# Reshaping a nanobody against the toxin HicA

The starting design is a nanobody that sits against helices and adjoining loops of HicA, a toxin from Pseudomonadota. All structures here are modelled, and every effect on binding comes from a computed assessment of the interface, not from an experiment.

HicA: MTRIGKLQEKLLRGSALSFAEFERLLMAYGFVLDRVKGSHHIYKHQSIGDRINAQPDGKSAKPYQVRQFLVIIEAHGLQLDDKA

Starting nanobody: QVQLQESGGGLVQAGGSLRLSCAASGYTPGIINMGWYRQAPGKEREFVAAILLGRLTSYADSVKGRFTISRDNAKNTVYLQMNSLKPEDTAVYYCAALRFNDEEILKYWGQGTQVTVSS

Predicted starting complex, target first:
């Protein structure tokens, strides 16, 4: 199992993610950083219109932002790029 | 709150197949992920498979290609099709469901169903 594949497994089994892990997953699903406003990292994807706000809570990702991400990737059928 | 009921466990010969089911009832809005874990005697509970809403899946390496998870969202039911079973698959299989709220991820467990694979 690849490094990114292990992060996907962690995501799907509901373990808390670090902010760095969340950002790696965003990029692995094809999101790119669009802009930074304060502590907010705003991600976009060229194939969909949705934006994702990633803001750390200390070193952790916020569960509701992870939920928003999960709903978006499922709704649009986004694929994991596990070559990273 | 949320109740998970597993079924489909039993005794099967190596190389055989079983299909596990897990139905969620009670307050189910906000459950976006369901999956299966297993625990063999003397071992920690380990991840087997999970499915998000119907398409995004993940499998433990030890079961890839042999197990298939699927979900019927209308029934809030998840299935685990287990093929090419090996004695190493013997365990109690637990259904799990995840609800993401604003501040935490809530995990719910079923009571488990025994799967025994004889050689």
């Amino acid at each position: 199992m690849t490094r990114i594949g292990k992060l996907q497994e962690k995501l799907l089994r509901g373990s808390a993610l670090s902010f760095a892990e969340f950002e790696r997953l965003l990029m692995a699903y094809g999101f790119v950083l669009d802009r930074v406003k304060g502590s907010h990292h705003i991600y976009k994807h060229q194939s969909i219109g949705d934006r994702i706000n990633a803001q750390p809570d200390g070193k952790s990702a916020k569960p509701y932002q992870v939920r928003q991400f999960l709903v978006i990737i499922e709704a649009h059928g986004l694929q994991l790029d596990d070559k990273a | 709150q949320v109740q998970l009921q597993e079924s489909g466990g039993g005794l099967v010969q190596a190389g055989g197949s079983l299909r596990l089911s897990c139905a969620a009832s009670g307050y189910t809005p906000g459950i976006i992920n369901m999956g299966w874990y297993r625990q063999a005697p003397g071992k920690e509970r380990e991840f087997v498979a999970a499915i998000l809403l119907g398409r995004l899946t993940s499998y433990a390496d030890s079961v890839k290609g042999r197990f298939t998870i699927s979900r019927d969202n209308a029934k809030n039911t998840v299935y685990l099709q287990m093929n090419s079973l090996k004695p190493e698959d013997t365990a109690v299989y637990y259904c799990a469901a995840l609800r993401f709220n604003d501040e935490e991820i809530l995990k719910y467990w079923g009571q488990g169903t025994q799967v025994t694979v004889s050689s």

Numbering is sequential along each chain, not by an antibody scheme. The nanobody's CDR2 lies over HicA's L12, L70 and E74, while CDR1 and CDR3 meet HicA around L12 to G14 and R67 to L70. Below, substituted residues are always the nanobody's, and the residues they touch are HicA's.

## Variant 1

What does A50Y/L52H/L56N do to CDR2? All three original residues touch L12, with L52 also reaching L70 and E74, and L56 reaching I73. The variant is predicted to bind far worse. No reliable pose emerges, but a bulky tyrosine or polar histidine may fit poorly beside L12.

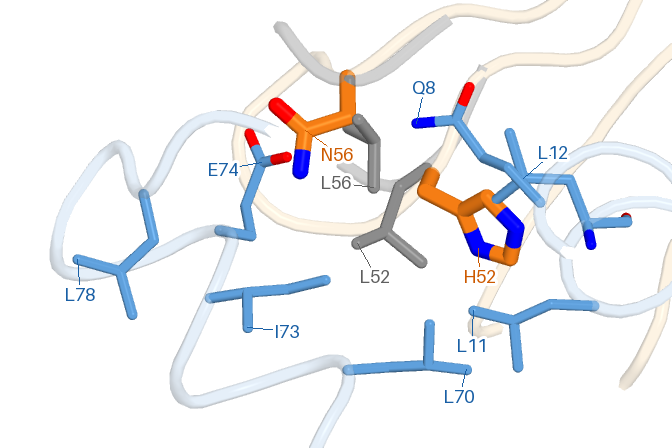
L56N and L52H overlaid on the earlier pose near L12, L70 and I73, with old side chains gray, new ones orange and HicA residues blue. In every panel, a dashed line is a polar contact in that particular model; some don't hold up in repeat predictions, and the text doesn't count them.

## Variant 2

How does S58A/F100V fare? S58 rests on L12, and F100 on R67 and L70. Predicted binding is reduced. The pose is uncertain, though valine is plausibly too short to replace the ring.

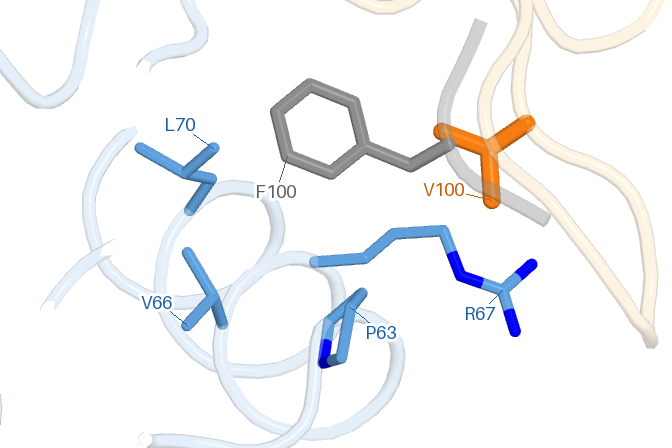
F100V overlaid on the earlier pose near R67 and L70.

## Variant 3

What follows from E103V/I105H in CDR3? E103 grazes P63, and I105 lies against G14. The pair is expected to hurt greatly. Without a dependable pose, neither substitution can be singled out.

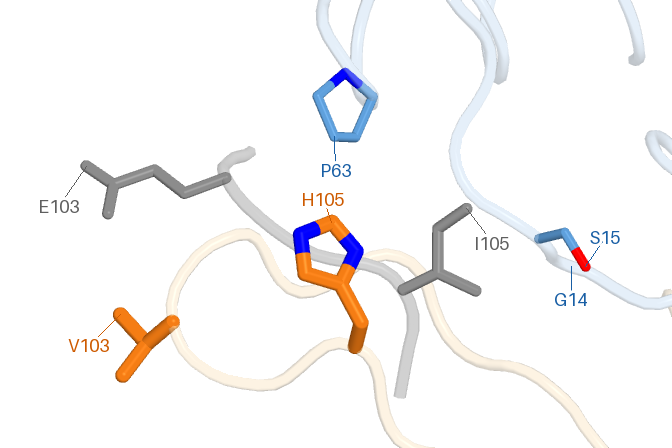
I105H and E103V overlaid on the earlier pose near G14 and P63.

## Variant 4

What about N33T/N101D/E103K? N33 hydrogen-bonds to L12's backbone, N101 brushes P63 and Y64, and E103 grazes P63. Predicted binding is improved, and this becomes the incumbent. T33 packs against L12, D101 forms a backbone-to-backbone hydrogen bond with Y64, and K103 stays peripheral. The nanobody's R55 also gains contacts with G77 and L78. Any of these gains may contribute.

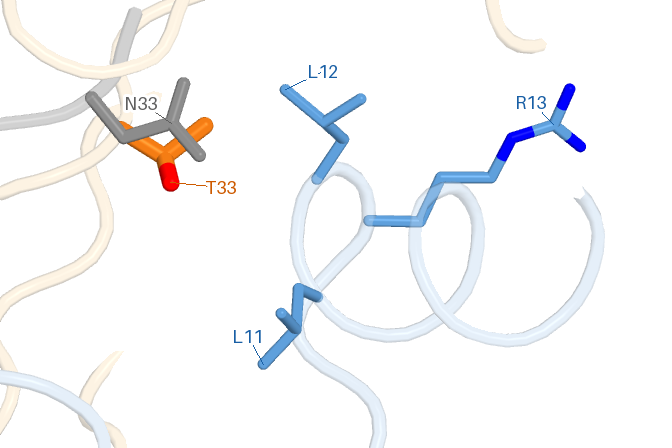
N33T beside L11, L12 and R13.

## Variant 5

How does I51F/L98H/I105L compare? I51 skims L12, L98 meets R13 and G14, and I105 meets G14 and P63. The set is predicted to be strongly deleterious. It cannot be placed reliably, leaving the cause open.

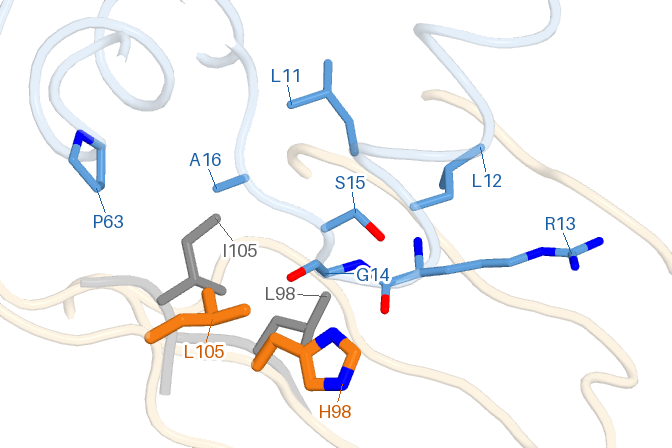
I105L and L98H overlaid on the earlier pose near R13, G14 and P63.

## Variant 6

What happens with R55N/F100S? R55 forms a salt bridge with E74 and contacts G77 and L78, while F100 nestles among L11, P63, V66, R67 and L70. Predicted binding is sharply reduced. No trustworthy pose results, but serine probably leaves that largely nonpolar patch uncovered.

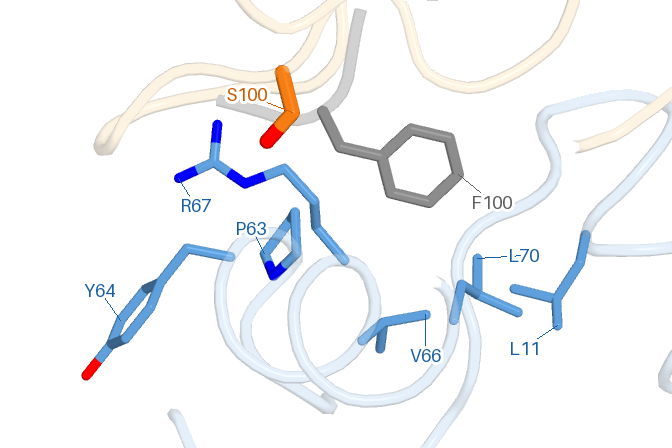
F100S overlaid on the earlier pose near V66, R67 and L70.

## Variant 7

Where does L53V/L98S lead? L53 leans on L70 and E74, and L98 on R13 and G14. This variant is predicted to bind much worse. Its placement is doubtful, though shortening both leucines may sacrifice packing.

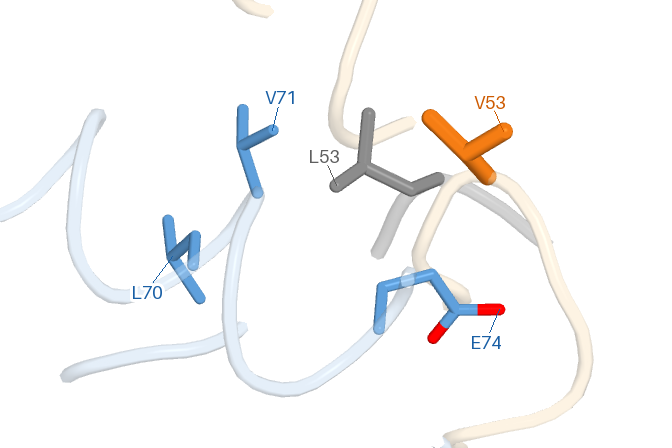
L53V near L70, V71 and E74.

## Variant 8

What comes of G54N/R55G/L98D? G54 hardly meets E74, R55 engages E74, G77 and L78, and L98 covers R13 and G14. The combination is expected to hurt badly. There is no firm pose, but burying an aspartate in place of leucine could be costly.

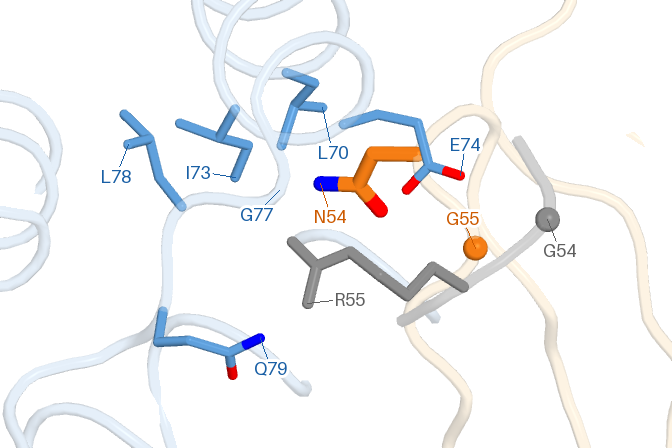
R55G and G54N overlaid on the earlier pose near E74, G77 and L78.

## Variant 9

What is the effect of T33I/D102L? T33 touches L12, while D102 now only skirts K62, P63 and Y64. The variant is predicted to bind better and becomes the incumbent. I33 keeps the L12 contact, and L102 settles against Y64. Both pair a hydrophobic side chain with a hydrophobic partner, so either could explain the gain.

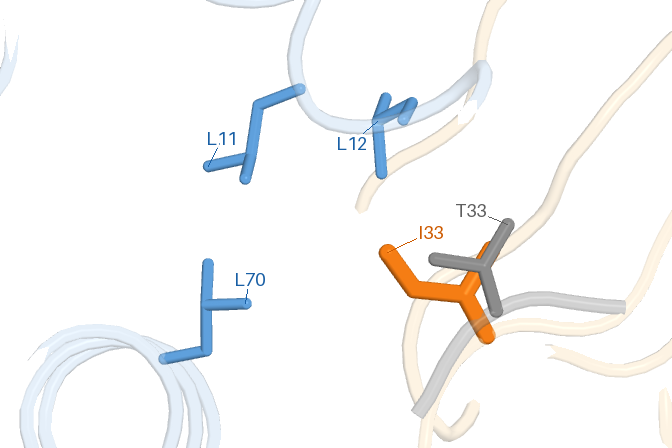
T33I beside L11, L12 and L70.

## Variant 10

How does L53R/D101T/K103E perform? L53 touches E74, D101 bonds to Y64's backbone, and K103 brushes P63. Predicted binding is essentially unchanged, so the incumbent stays. R53 lies against E74 without a salt bridge, T101 loses the backbone bond, and E103 remains marginal. Charge here may matter little, unless the effects cancel.

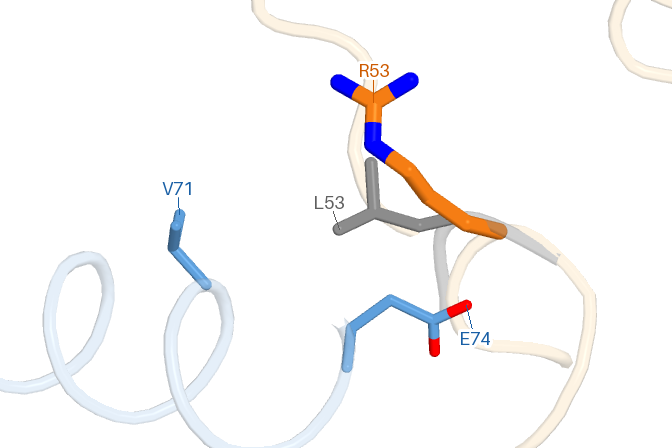
L53R beside V71 and E74.

## Variant 11

What does G54R/L98F/F100E bring? G54 grazes E74, L98 touches G14, and F100 fills the patch around V66, R67 and L70. Together they are predicted to be highly deleterious. The pose is unresolved, but glutamate likely suits that nonpolar surface poorly, even with R67 nearby.

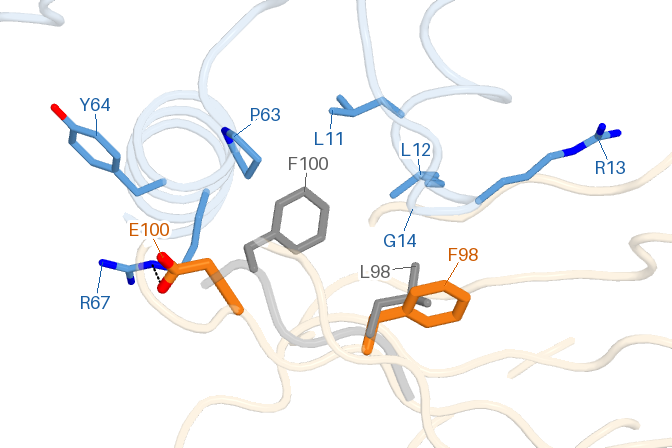
F100E and L98F near L11, G14 and R67.

## Variant 12

How does I32F/L53I/L102I turn out? I32 rests on R67 and L70, L53 on E74, and L102 on Y64. The variant is predicted to bind worse. F32 trades L70 for V71, I53 keeps E74, and I102 only skims P63 and Y64. All remain hydrophobic, suggesting that shape matters too.

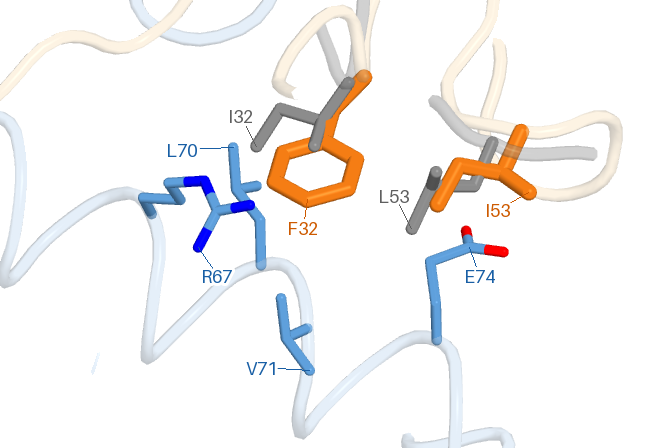
I32F and L53I beside R67, L70, V71 and E74.

## Variant 13

What results from R55S/L98F/E104D? R55 contacts I73, E74 and G77, L98 touches G14, and E104 grazes P63. The set is predicted to be roughly neutral and is not kept. S55 hydrogen-bonds to E74, F98 covers R13 and G14, and D104 stays peripheral. Since L98F is tolerated here, G54R or F100E more likely explains variant 11.

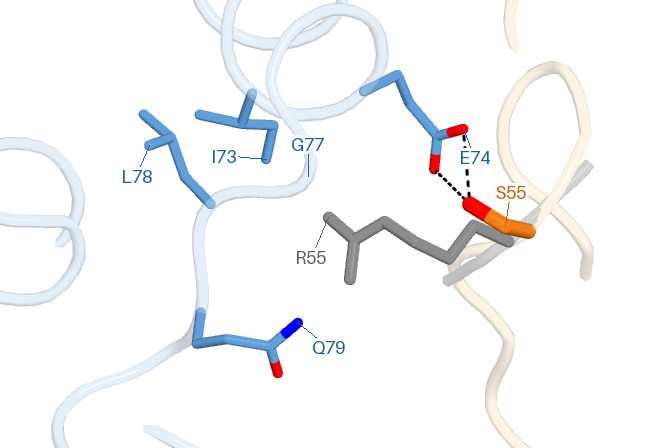
R55S beside I73, E74 and G77.

## Variant 14

What about L53R/S58A? L53 meets E74, and S58 meets L12. Predicted binding is about the same, and the incumbent stands. Both new residues keep those partners, which points toward F100V as the problem in variant 2.

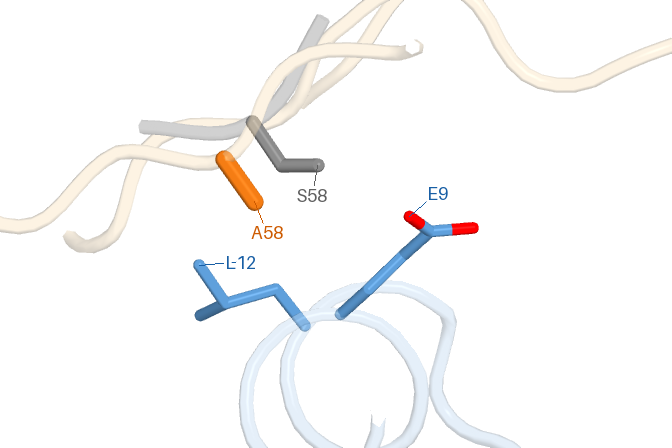
S58A beside E9 and L12.

## Variant 15

How does S58A/K103E compare? S58 lies on L12, and K103 scarcely reaches P63. The pair is predicted to be about neutral and is not carried forward. A58 touches E9 and L12, while E103 stays at the edge. The serine hydroxyl appears dispensable.

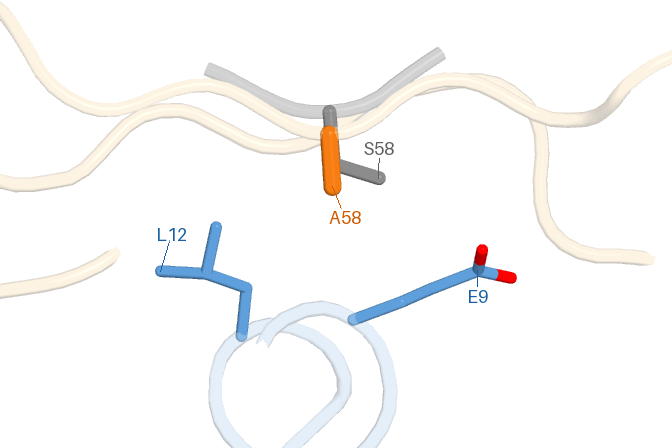
S58A next to E9 and L12.

## Variant 16

What does L98Q/F100Q/L102M do to CDR3? L98 touches G14, F100 spans L11, P63, V66, R67 and L70, and L102 meets Y64. Predicted binding is greatly reduced. Q100 retains only R67, while Q98 and M102 nearly lose their partners. Lost hydrophobic packing is the likely cause.

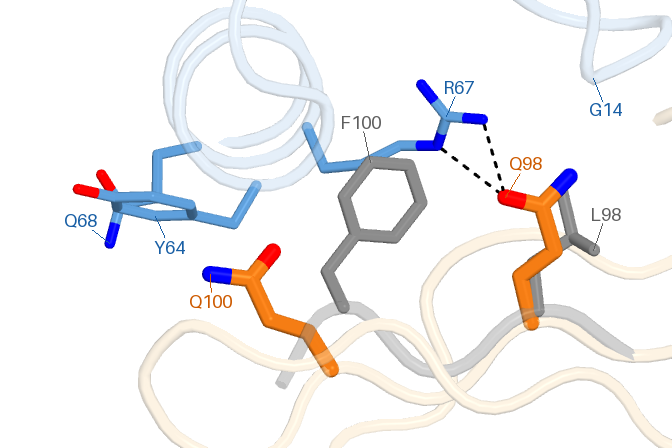
F100Q and L98Q near G14, Y64 and R67, with the old binder overlaid on the new pose.

## Variant 17

Where does L52I/F100M lead? L52 touches L70 and I73, while F100 fills its patch and bonds to R67 through its own backbone. The pair is expected to hurt. I52 contacts L12, L70 and E74, and M100 keeps most of the patch but loses L11 and the hydrogen bond. Flexible methionine may be only a partial substitute for a flat ring.

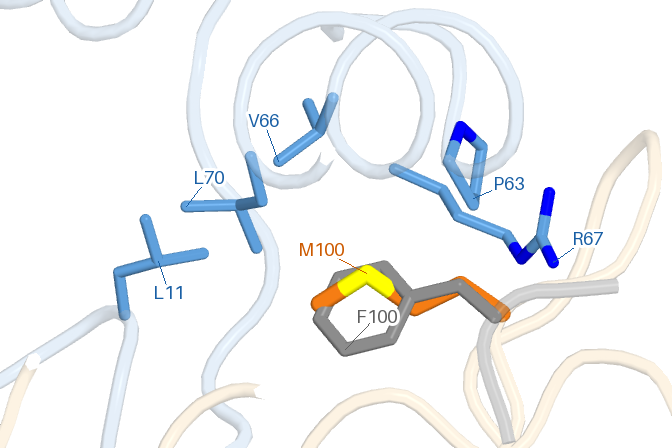
F100M among L11, P63, V66, R67 and L70.

## Variant 18

What happens with R55G/L102E/K103E? R55 contacts I73, E74 and G77, L102 rests on Y64, and K103 brushes P63. The variant is predicted to bind far worse. G55 keeps only its backbone bond to E74, and both glutamates hardly reach HicA. Lost Y64 packing or a more flexible CDR2 could be responsible.

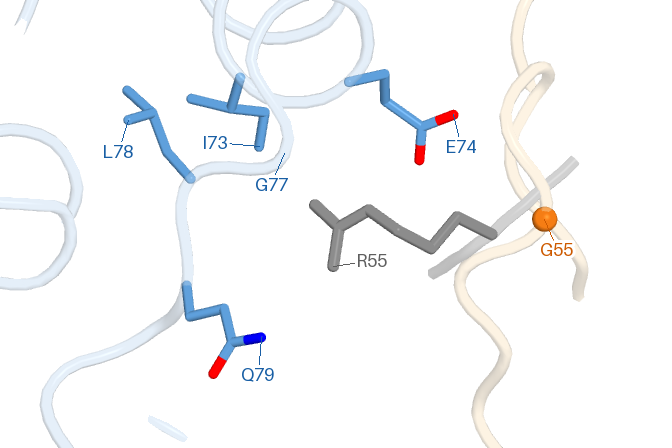
R55G beside I73, E74 and G77.

## Variant 19

How does L53W/R55N/L56N fare? L53 touches E74, R55 contacts I73, E74 and G77, and L56 lies on Q8 and L12. Predicted binding is improved, making this the incumbent. W53 packs against V71 and E74, and all three new residues bond to E74 through their backbones. N56 also hydrogen-bonds to Y29, E74 and L78's backbone. This polar network, the larger ring or both may account for the gain. L56N and R55N also appear in variants 1 and 6, whose losses may therefore stem from the accompanying substitutions.

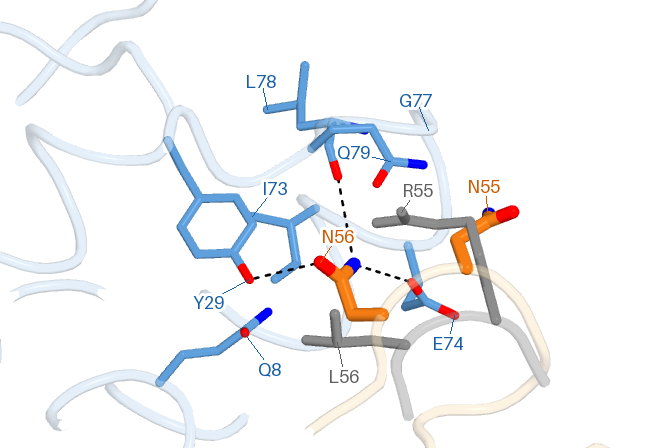
L56N and R55N beside Y29, E74 and L78.

## What HicA wants from a binder

Variant 19 is the best design overall, carrying N33I/L53W/R55N/L56N/N101D/D102L/E103K. It is predicted to bind far better than the start, with moderate confidence in its modelled interface.

Final nanobody: QVQLQESGGGLVQAGGSLRLSCAASGYTPGIIIMGWYRQAPGKEREFVAAILWGNNTSYADSVKGRFTISRDNAKNTVYLQMNSLKPEDTAVYYCAALRFDLKEILKYWGQGTQVTVSS

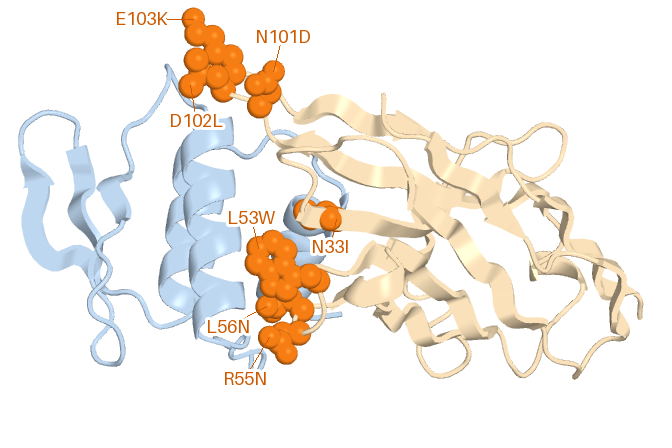
The final complex, with HicA pale blue, the nanobody pale orange and side chains that differ from the start as orange spheres.

The predictions favor an aromatic F100 against HicA's V66, R67 and L70. Every variant replacing it fares worse, although none changes it alone. Around it they favor hydrophobic nanobody residues: I32 and L52 on HicA's L70, I33 and a small A50 on its L12, L102 on its Y64, I105 on its G14, and leucine or phenylalanine at 98 near its R13.

In CDR2, they favor backbone hydrogen bonds to HicA's E74, with W53 covering V71 and a polar N56 reaching Y29. Nanobody position 58 accepts serine or alanine, and 103 accepts either charge. The predictions argue against small or polar residues at 98 and 100, glycine at 55 and glutamate at 102, though each warning rests on combined substitutions.